The surface that the binder covered on its target, an SCP2 domain-containing protein from Oceanobacillus, was a largely nonpolar patch formed by two helical stretches and the loops near them, with charged residues at one edge. The starting design was an 84-residue minibinder that presented its first two helices to this patch. Every structure and every effect on binding described here was computed by a structure prediction model, and none was measured.

Target sequence: MGEIEKLVEELENQLKINPEIVNEIESVVKVSLKDTKEEYILFLKGKNPYVTQEKINNVDCLIQIDTKDFIKLANNKLNTTMAYMTGKLKVKGNIAIALKLQEILQKYNAY

Starting design: SEEEEEEEEEEEISEEEQRAIRFLDKAFALLREMYRRGASKRLLRRAAKRIRDFFKDNPGLNSRRARRFMRELRKLEDEIERDQ

Computed backbone of the complex, before any changes:
């Protein structure tokens, strides 16, 4: 079982236990893992937030990053500002949403 | 140390713009540190361009504080280009 799968599973568990963590974000975020070409949709709004790999075309924020860097971001081990400025992390759409997502991931230690 | 508290705290800035400006302040500080440490002009130009692209992609960043940030960014970019 890979690190990304464990991260996603932990996030899903946190969303189930405390869906209120999405109250400040209320957005749909796509995370595109450039190295594996996997995509995860984080439906972080409403009373039943969830994660899916099904394709959704209209998202509020797209994050493009390699898997290892996404894991580092979730574990508070990525210099996010440096990654953004050097192109390791690409964000399309409302960047405030990406910043809120980072806070959620780091607060709940989603692996 | 209190310069930000004296400048425009009473301006109506949305929570989203405030969050974006805080990120931009970190990006500016990092750009300045990269310059101080002797990063190449190519890398510095790329980093500055990404900061400018952020503004282009967020037209709601038009507060007085956001415009002040752009003026400071322009000053740093000019300094970088004058340096050998």
């Amino acid at each position: 079982m890979g690190e990304i799968e464990k991260l996603v599973e932990e996030l899903e568990n946190q969303l189930k236990i405390n869906p209120e963590i999405v109250n400040e974000i209320e957005s749909v975020v796509k995370v595109s893992l450039k190295d594996t070409k996997e995509e995860y949709i984080l439906f972080l709004k409403g009373k039943n937030p969830y994660v899916t790999q099904e394709k959704i075309n209209n998202v509020d924020c797209l994050i493009q990053i390699d898997t290892k860097d996404f894991i580092k971001l979730a574990n508070n081990k990525l210099n996010t500002t440096m990654a953004y400025m050097t192109g390791k992390l690409k964000v399309k759409g409302n960047i405030a949403i990406a910043l809120k997502l980072q806070e959620i991931l780091q607060k709940y230690n989603a692996y | 140390s209190e310069e930000e508290e004296e400048e425009e705290e009473e301006e109506e800035i949305s929570e989203e713009e405030q969050r974006a400006i805080r990120f931009l302040d970190k990006a500016f500080a990092l750009l300045r540190e990269m310059y101080r440490r002797g990063a190449s002009k190519r890398l510095l130009r790329r980093a500055a361009k990404r900061i400018r692209d952020f503004f282009k992609d967020n037209p709601g960043l038009n507060s007085r504080r956001a415009r002040r940030f752009m003026r400071e960014l322009r000053k740093l970019e000019d300094e970088i280009e004058r340096d050998q």

At the outset, binder residues F23, A27, L30, L31, A47, R50 and F54 lay over the target's T81, M82, Y84, M85, I95 and L99, while binder residues E16 and R19 sat by the target's N94, A96 and K100. Each trial made one replacement in the binder and was compared with the parent sequence, the best design up to that point.

Trial 1 was F69→R, in helix 3, where the phenylalanine had no steady contact with the target. The binder bearing F69→R was predicted to engage the target about as tightly as the parent sequence. The arginine made no steady contact either, and although binder A47 lost touch with target M85, the position seemed too remote to matter. F69 was kept.

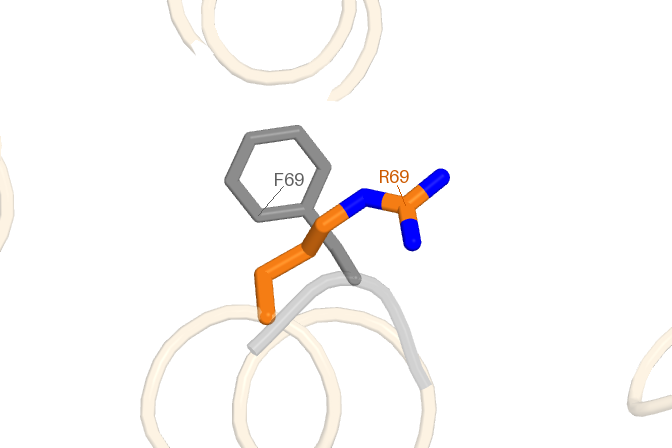
F69→R, with no target residue close enough to draw; in the close-ups the old side chain is gray, the new one orange and target residues blue. Only one of the repeated predictions is pictured each time, with dashes for its possible hydrogen bonds; the text goes by what most predictions agree on, which may be fewer bonds.

Trial 2, E16→D, shortened a helix 1 glutamate that hydrogen-bonded to target N94 and rested against A96. Our model estimated that the replacement boosted binding. The aspartate stayed against A96 and traded the hydrogen bond for a salt bridge with target K100, while binder F23 lost contact with target I95. The shorter side chain probably placed its negative charge better for the lysine. E16→D entered the parent sequence.

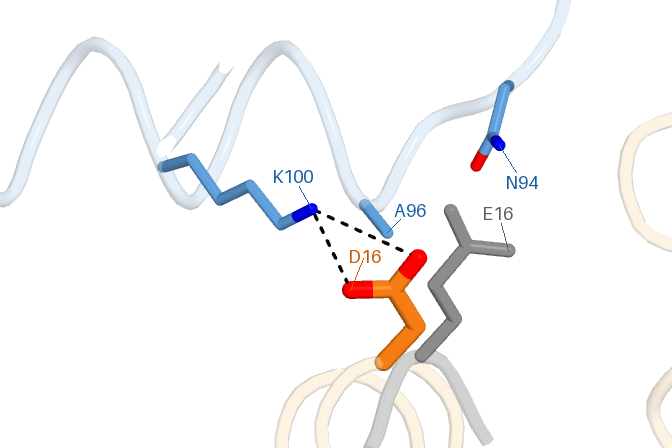
E16→D with target residues N94, A96 and K100.

Trial 3, F23→Y, added a hydroxyl to the helix 1 ring that lay against target T81, Y84 and L99. Grafting it onto the parent sequence greatly loosened the predicted grip. The model could no longer place the binder with confidence, so no new contacts could be read. The hydroxyl may have been too bulky or too polar for this mostly nonpolar site. F23 stayed.

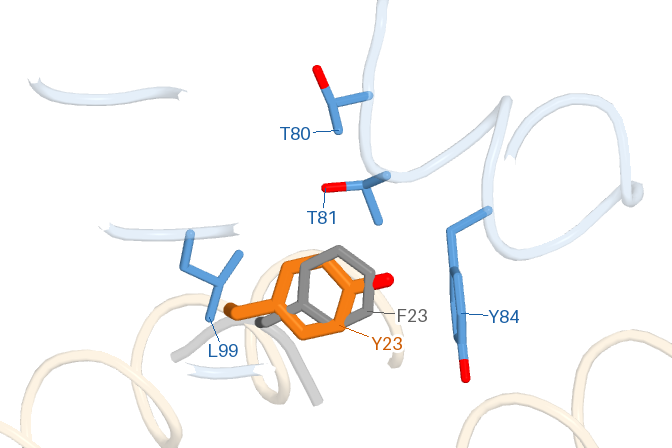
F23→Y with target residues T80, T81, Y84 and L99.

Trial 4, E6→P, concerned a loop residue near the binder's N-terminus with no steady target contact. Under E6→P, predicted binding was essentially unaffected. The proline also stayed clear of the target, and its backbone restraint was presumably harmless outside a helix. It was not carried forward.

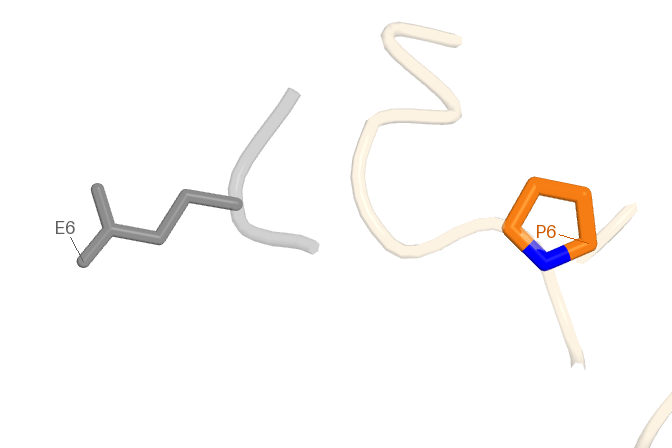
E6→P, with the old binder laid onto the new pose and no target residue close enough to draw.

Trial 5 was R19→L, in helix 1. The arginine touched target L99, K100 and E103, forming a salt bridge with E103 but sitting near the like charge of K100. The binder bearing R19→L was expected to hold the target about as tightly as the parent sequence. The leucine lay against target A96 and K100, and hydrogen bonds appeared from binder D16 to target N94 and from binder N58 to the backbone of target G93. These gains and the relief of repulsion may have offset the lost salt bridge. R19 was retained.

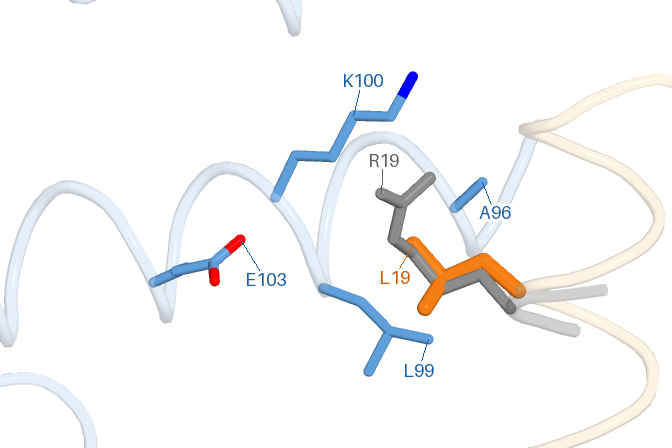
R19→L with target residues A96, L99, K100 and E103.

Trial 6, D16→W, put a large aromatic group in place of the aspartate that touched target A96 and paired with K100. Our model estimated that this diminished binding. The tryptophan touched target N94 and A96 and hydrogen-bonded to N94. Binder F23 regained target I95, while binder R19 left target K100. The new contacts apparently did not repay the loss of the salt bridge, and D16 stayed.

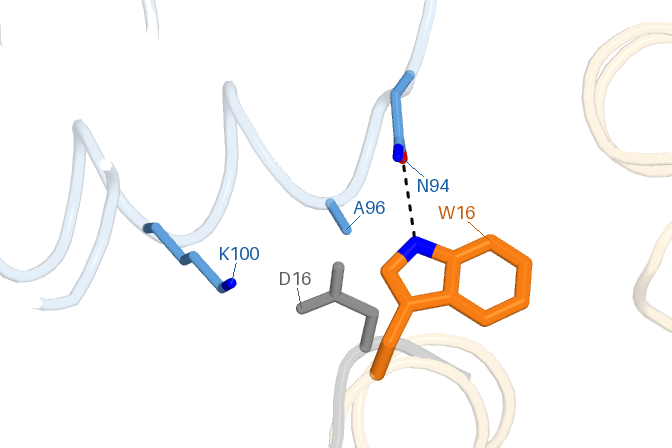
D16→W with target residues N94, A96 and K100.

Trial 7, D16→F, replaced the same aspartate, beside target A96 and K100, with a purely nonpolar ring. Grafted onto the parent sequence, it loosened the modelled grip. The phenylalanine rested on target N94 and A96 but offered K100 no partner, again suggesting that charge counted for more than bulk here. It was dropped.

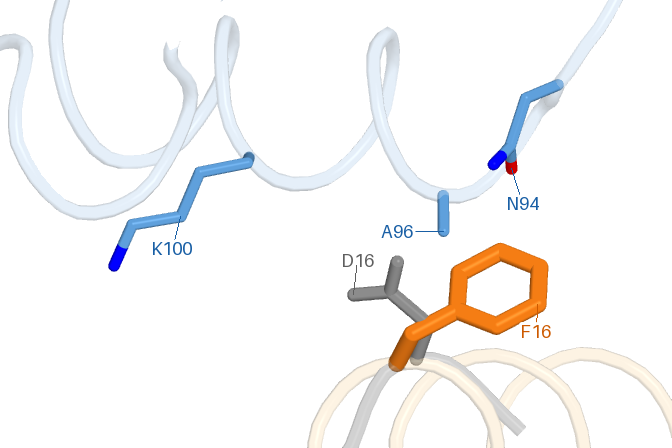
D16→F with target residues N94, A96 and K100.

Trial 8, F23→V, exchanged the ring lying against target T81, Y84 and L99 for a small branched side chain. Under F23→V, predicted binding was far worse. No reliable placement of the binder emerged. Valine was nonpolar but probably too short to span those residues, and F23 was kept.

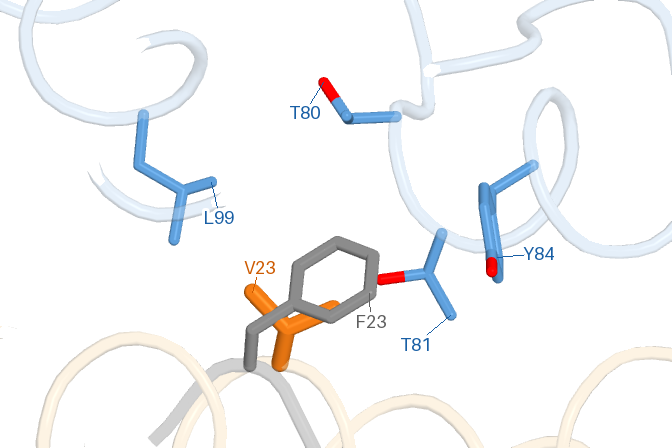
F23→V with target residues T80, T81, Y84 and L99.

Trial 9, F23→S, put a small polar residue at the same contact with target T81, Y84 and L99. The binder bearing it was predicted to engage the target far less tightly than the parent sequence. Its position on the target was again uncertain. Together with tyrosine and valine, serine suggested that the site needed both the size and the nonpolar character of phenylalanine, which remained.

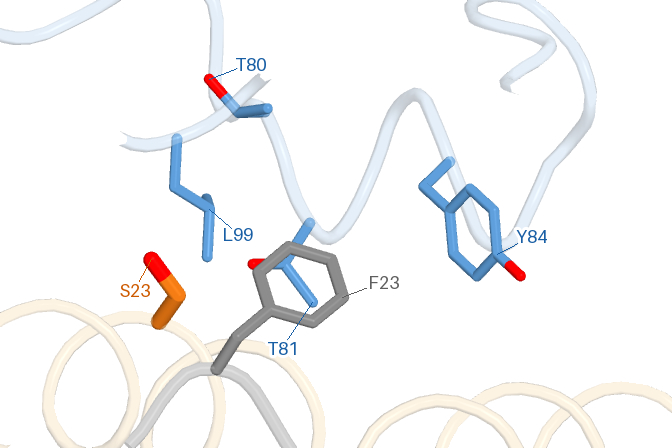
F23→S with target residues T80, T81, Y84 and L99.

Trial 10, L30→V, trimmed a helix 1 leucine that touched target T81, M82 and M85. Our model estimated that the replacement strengthened binding. The valine gave up T81 but kept both methionines, and binder R50 gained contact with target T86. The smaller side chain may have let the binder settle more comfortably around M85. L30→V joined E16→D in the parent sequence.

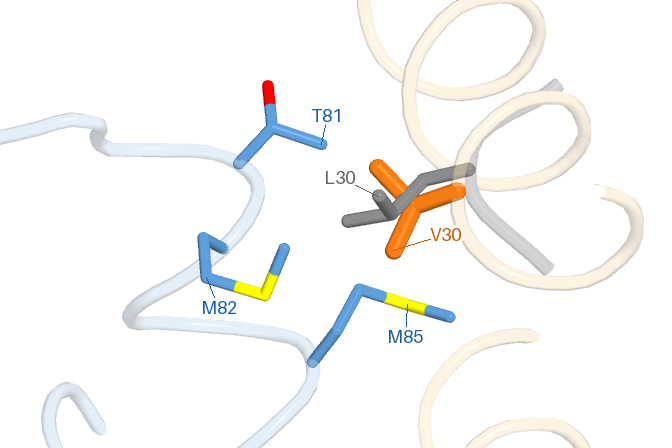
L30→V with target residues T81, M82 and M85.

Trial 11 was R50→K, in helix 2. The arginine lay along target Y84, M85, T86 and G87, hydrogen-bonding through its side chain to the backbone of M85 and through its own backbone to Y84. Grafting R50→K onto the parent sequence loosened the predicted grip. The lysine kept the bond to Y84 and touched Y84 and M85, but lost T86, G87 and the bond to M85. Positive charge alone seemed insufficient without arginine's longer reach and broad guanidinium group. R50 stayed.

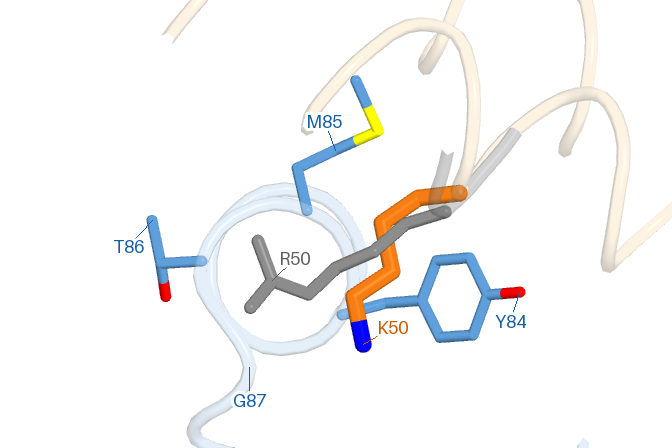
R50→K with target residues Y84, M85, T86 and G87.

Trial 12, D16→S, substituted a small neutral residue for the aspartate that touched target A96 and paired with K100. Under D16→S, computed binding was worse. The serine only grazed A96 and formed no salt bridge. Small and large side chains had now both fallen short of aspartate, which pointed to its well-placed charge as the likely advantage. D16 was retained.

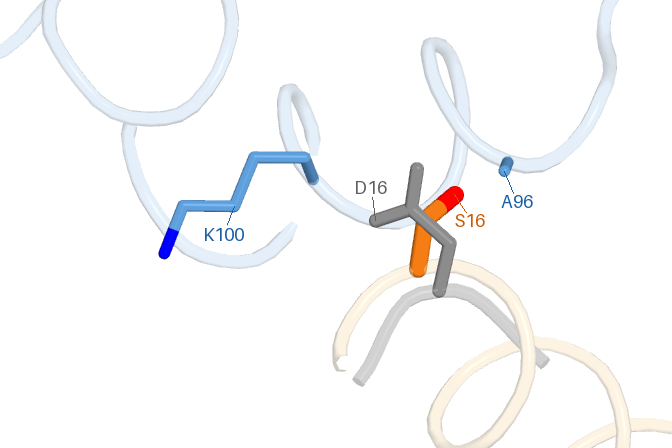
D16→S with target residues A96 and K100.

Trial 13 revisited R19→L, now with V30 present and the arginine still against target L99, K100 and E103. The binder bearing it was predicted to engage the target about as tightly as the parent sequence. Leucine again touched target A96 and K100, and binder D16 again bonded to target N94. Binder F23 regained target I95, while binder F54 lost target Y84. The salt bridge to E103 thus appeared replaceable by nonpolar contact, but with no net gain R19 stayed.

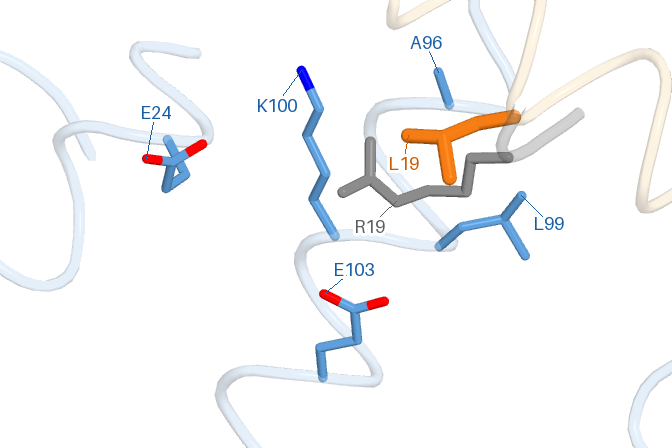
R19→L with target residues E24, A96, L99, K100 and E103.

Trial 14, A27→N, enlarged a helix 1 alanine that sat against target M85. Our model estimated that this sharply diminished binding. The asparagine still touched M85, but binder R50 shifted its hydrogen bond from the backbone of target M85 to that of Y84 and lost T86 and G87. A larger, polar group probably crowded the methionine and disturbed the arginine's fit. A27 was kept.

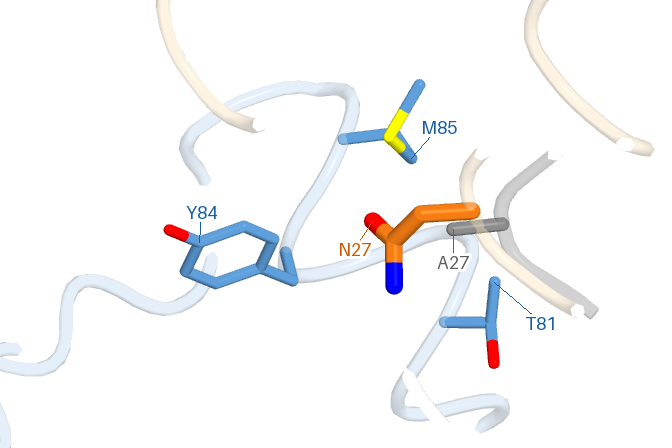
A27→N with target residues T81, Y84 and M85.

Trial 15, R19→N, put a short amide in place of the arginine that touched target L99 and K100 and paired with E103. Grafting it onto the parent sequence greatly weakened the predicted grip. The asparagine only brushed target A96 and K100, although binder F23 regained target I95. Leucine had also removed the charge without such a penalty, so the likely problem was that asparagine supplied neither a salt bridge nor much nonpolar contact. R19 remained.

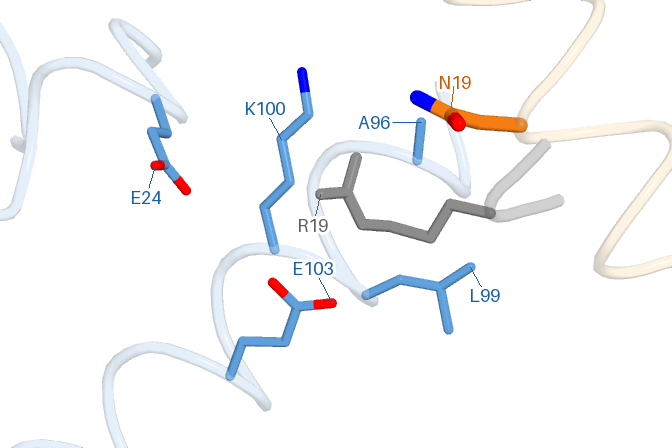
R19→N with target residues E24, A96, L99, K100 and E103.

Trial 16, R50→I, introduced a branched nonpolar residue where arginine ran along target Y84 through G87 and hydrogen-bonded to Y84 and M85. Under R50→I, predicted binding was far worse. The isoleucine touched only Y84 and M85 and kept neither hydrogen bond, presumably being too short and lacking a side-chain donor. It was discarded.

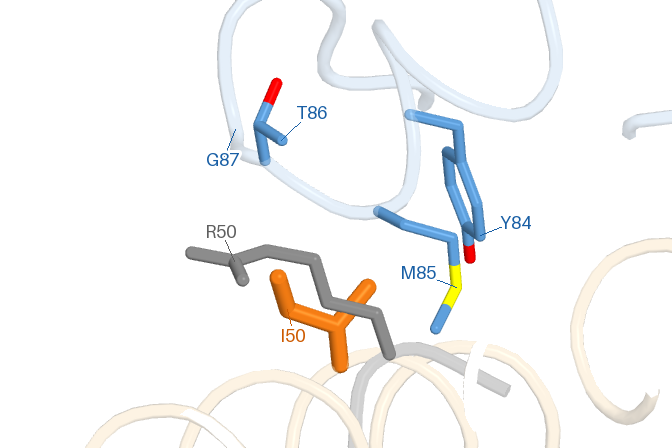
R50→I with target residues Y84, M85, T86 and G87.

Trial 17, R50→L, tried leucine at the same contact with target Y84 through G87. The binder bearing it was expected to engage the target far less tightly than the parent sequence. Leucine touched Y84 and M85 and preserved the bond from its own backbone to Y84, while binder F54 lost contact with that tyrosine. Every replacement of R50 had forfeited T86, G87 and the bond to the M85 backbone, which plausibly explained the declines, with lysine's length and charge perhaps softening its loss. R50 stayed.

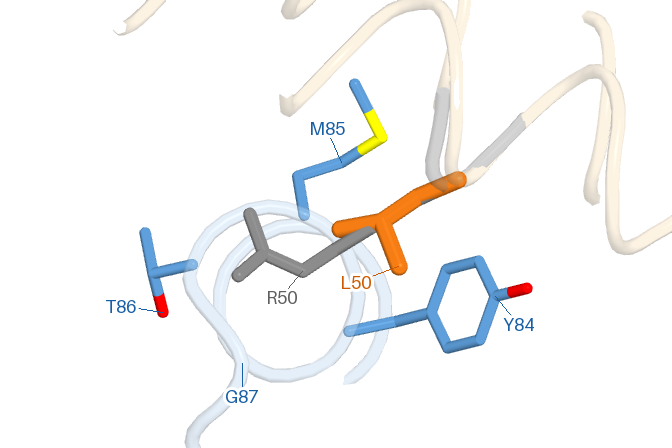
R50→L with target residues Y84, M85, T86 and G87.

Trial 18, F54→I, replaced a helix 2 ring that lay against target Y84 and I95. Our model estimated that the replacement greatly boosted binding. The isoleucine kept both contacts, and binder D57 now touched target G93 and hydrogen-bonded to its backbone. Binder E15 also came near the like charge of target E24. The more compact side chain may have let helix 2 approach the G93 loop, though the contacts did not fully explain so large a gain. F54→I was carried forward.

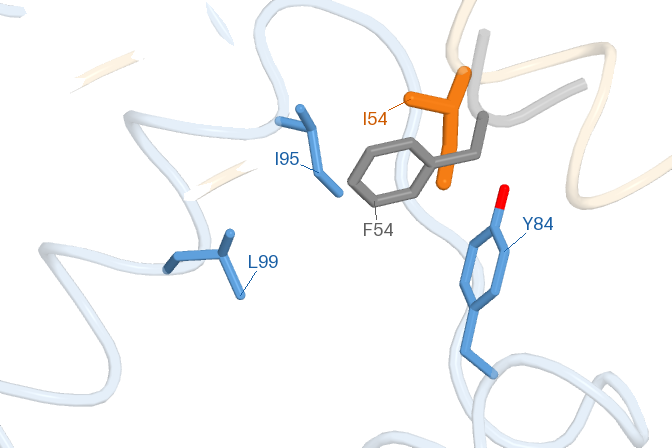
F54→I with target residues Y84, I95 and L99.

The best design was therefore E16→D + L30→V + F54→I. It was predicted to bind far better than the starting design, with a confidently modelled interface.

Final design: SEEEEEEEEEEEISEDEQRAIRFLDKAFAVLREMYRRGASKRLLRRAAKRIRDIFKDNPGLNSRRARRFMRELRKLEDEIERDQ

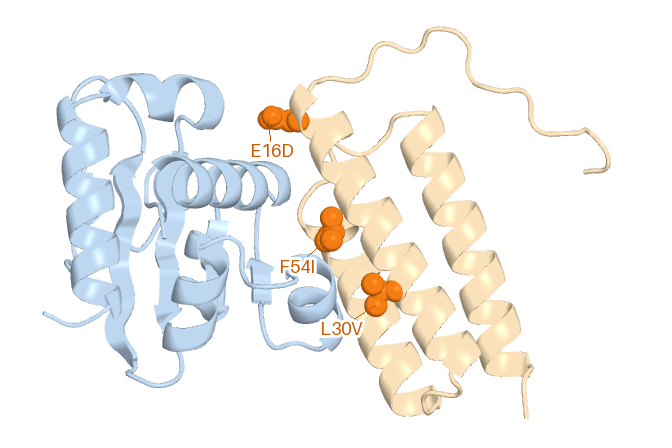
The whole final complex, with the target pale blue, the binder pale orange and the side chains that differ from the start as orange spheres.

For this target, the predictions favored a closely fitted nonpolar center. Binder position 23 called for phenylalanine against target T81, Y84 and L99. Around target M85 they favored alanine over asparagine at binder position 27 and valine over leucine at 30, and against target Y84 and I95, isoleucine over phenylalanine at 54. Binder K26 and I51 also touched this center, and D57 and N58 bonded to the target backbone around G93, but these positions were not varied.

At the rim, the predictions favored arginine at binder position 50, reaching target T86 and G87 and bonding to the M85 backbone, and aspartate at 16, paired with target K100. Position 19 accepted either arginine, paired with target E103, or leucine, against target A96 and K100. The replacements to avoid, by these predictions, were tyrosine or small residues at 23, asparagine at 19 or 27, aromatic residues or serine at 16, and lysine or aliphatic residues at 50. Those tried away from the interface, at 6 and 69, made no appreciable predicted difference.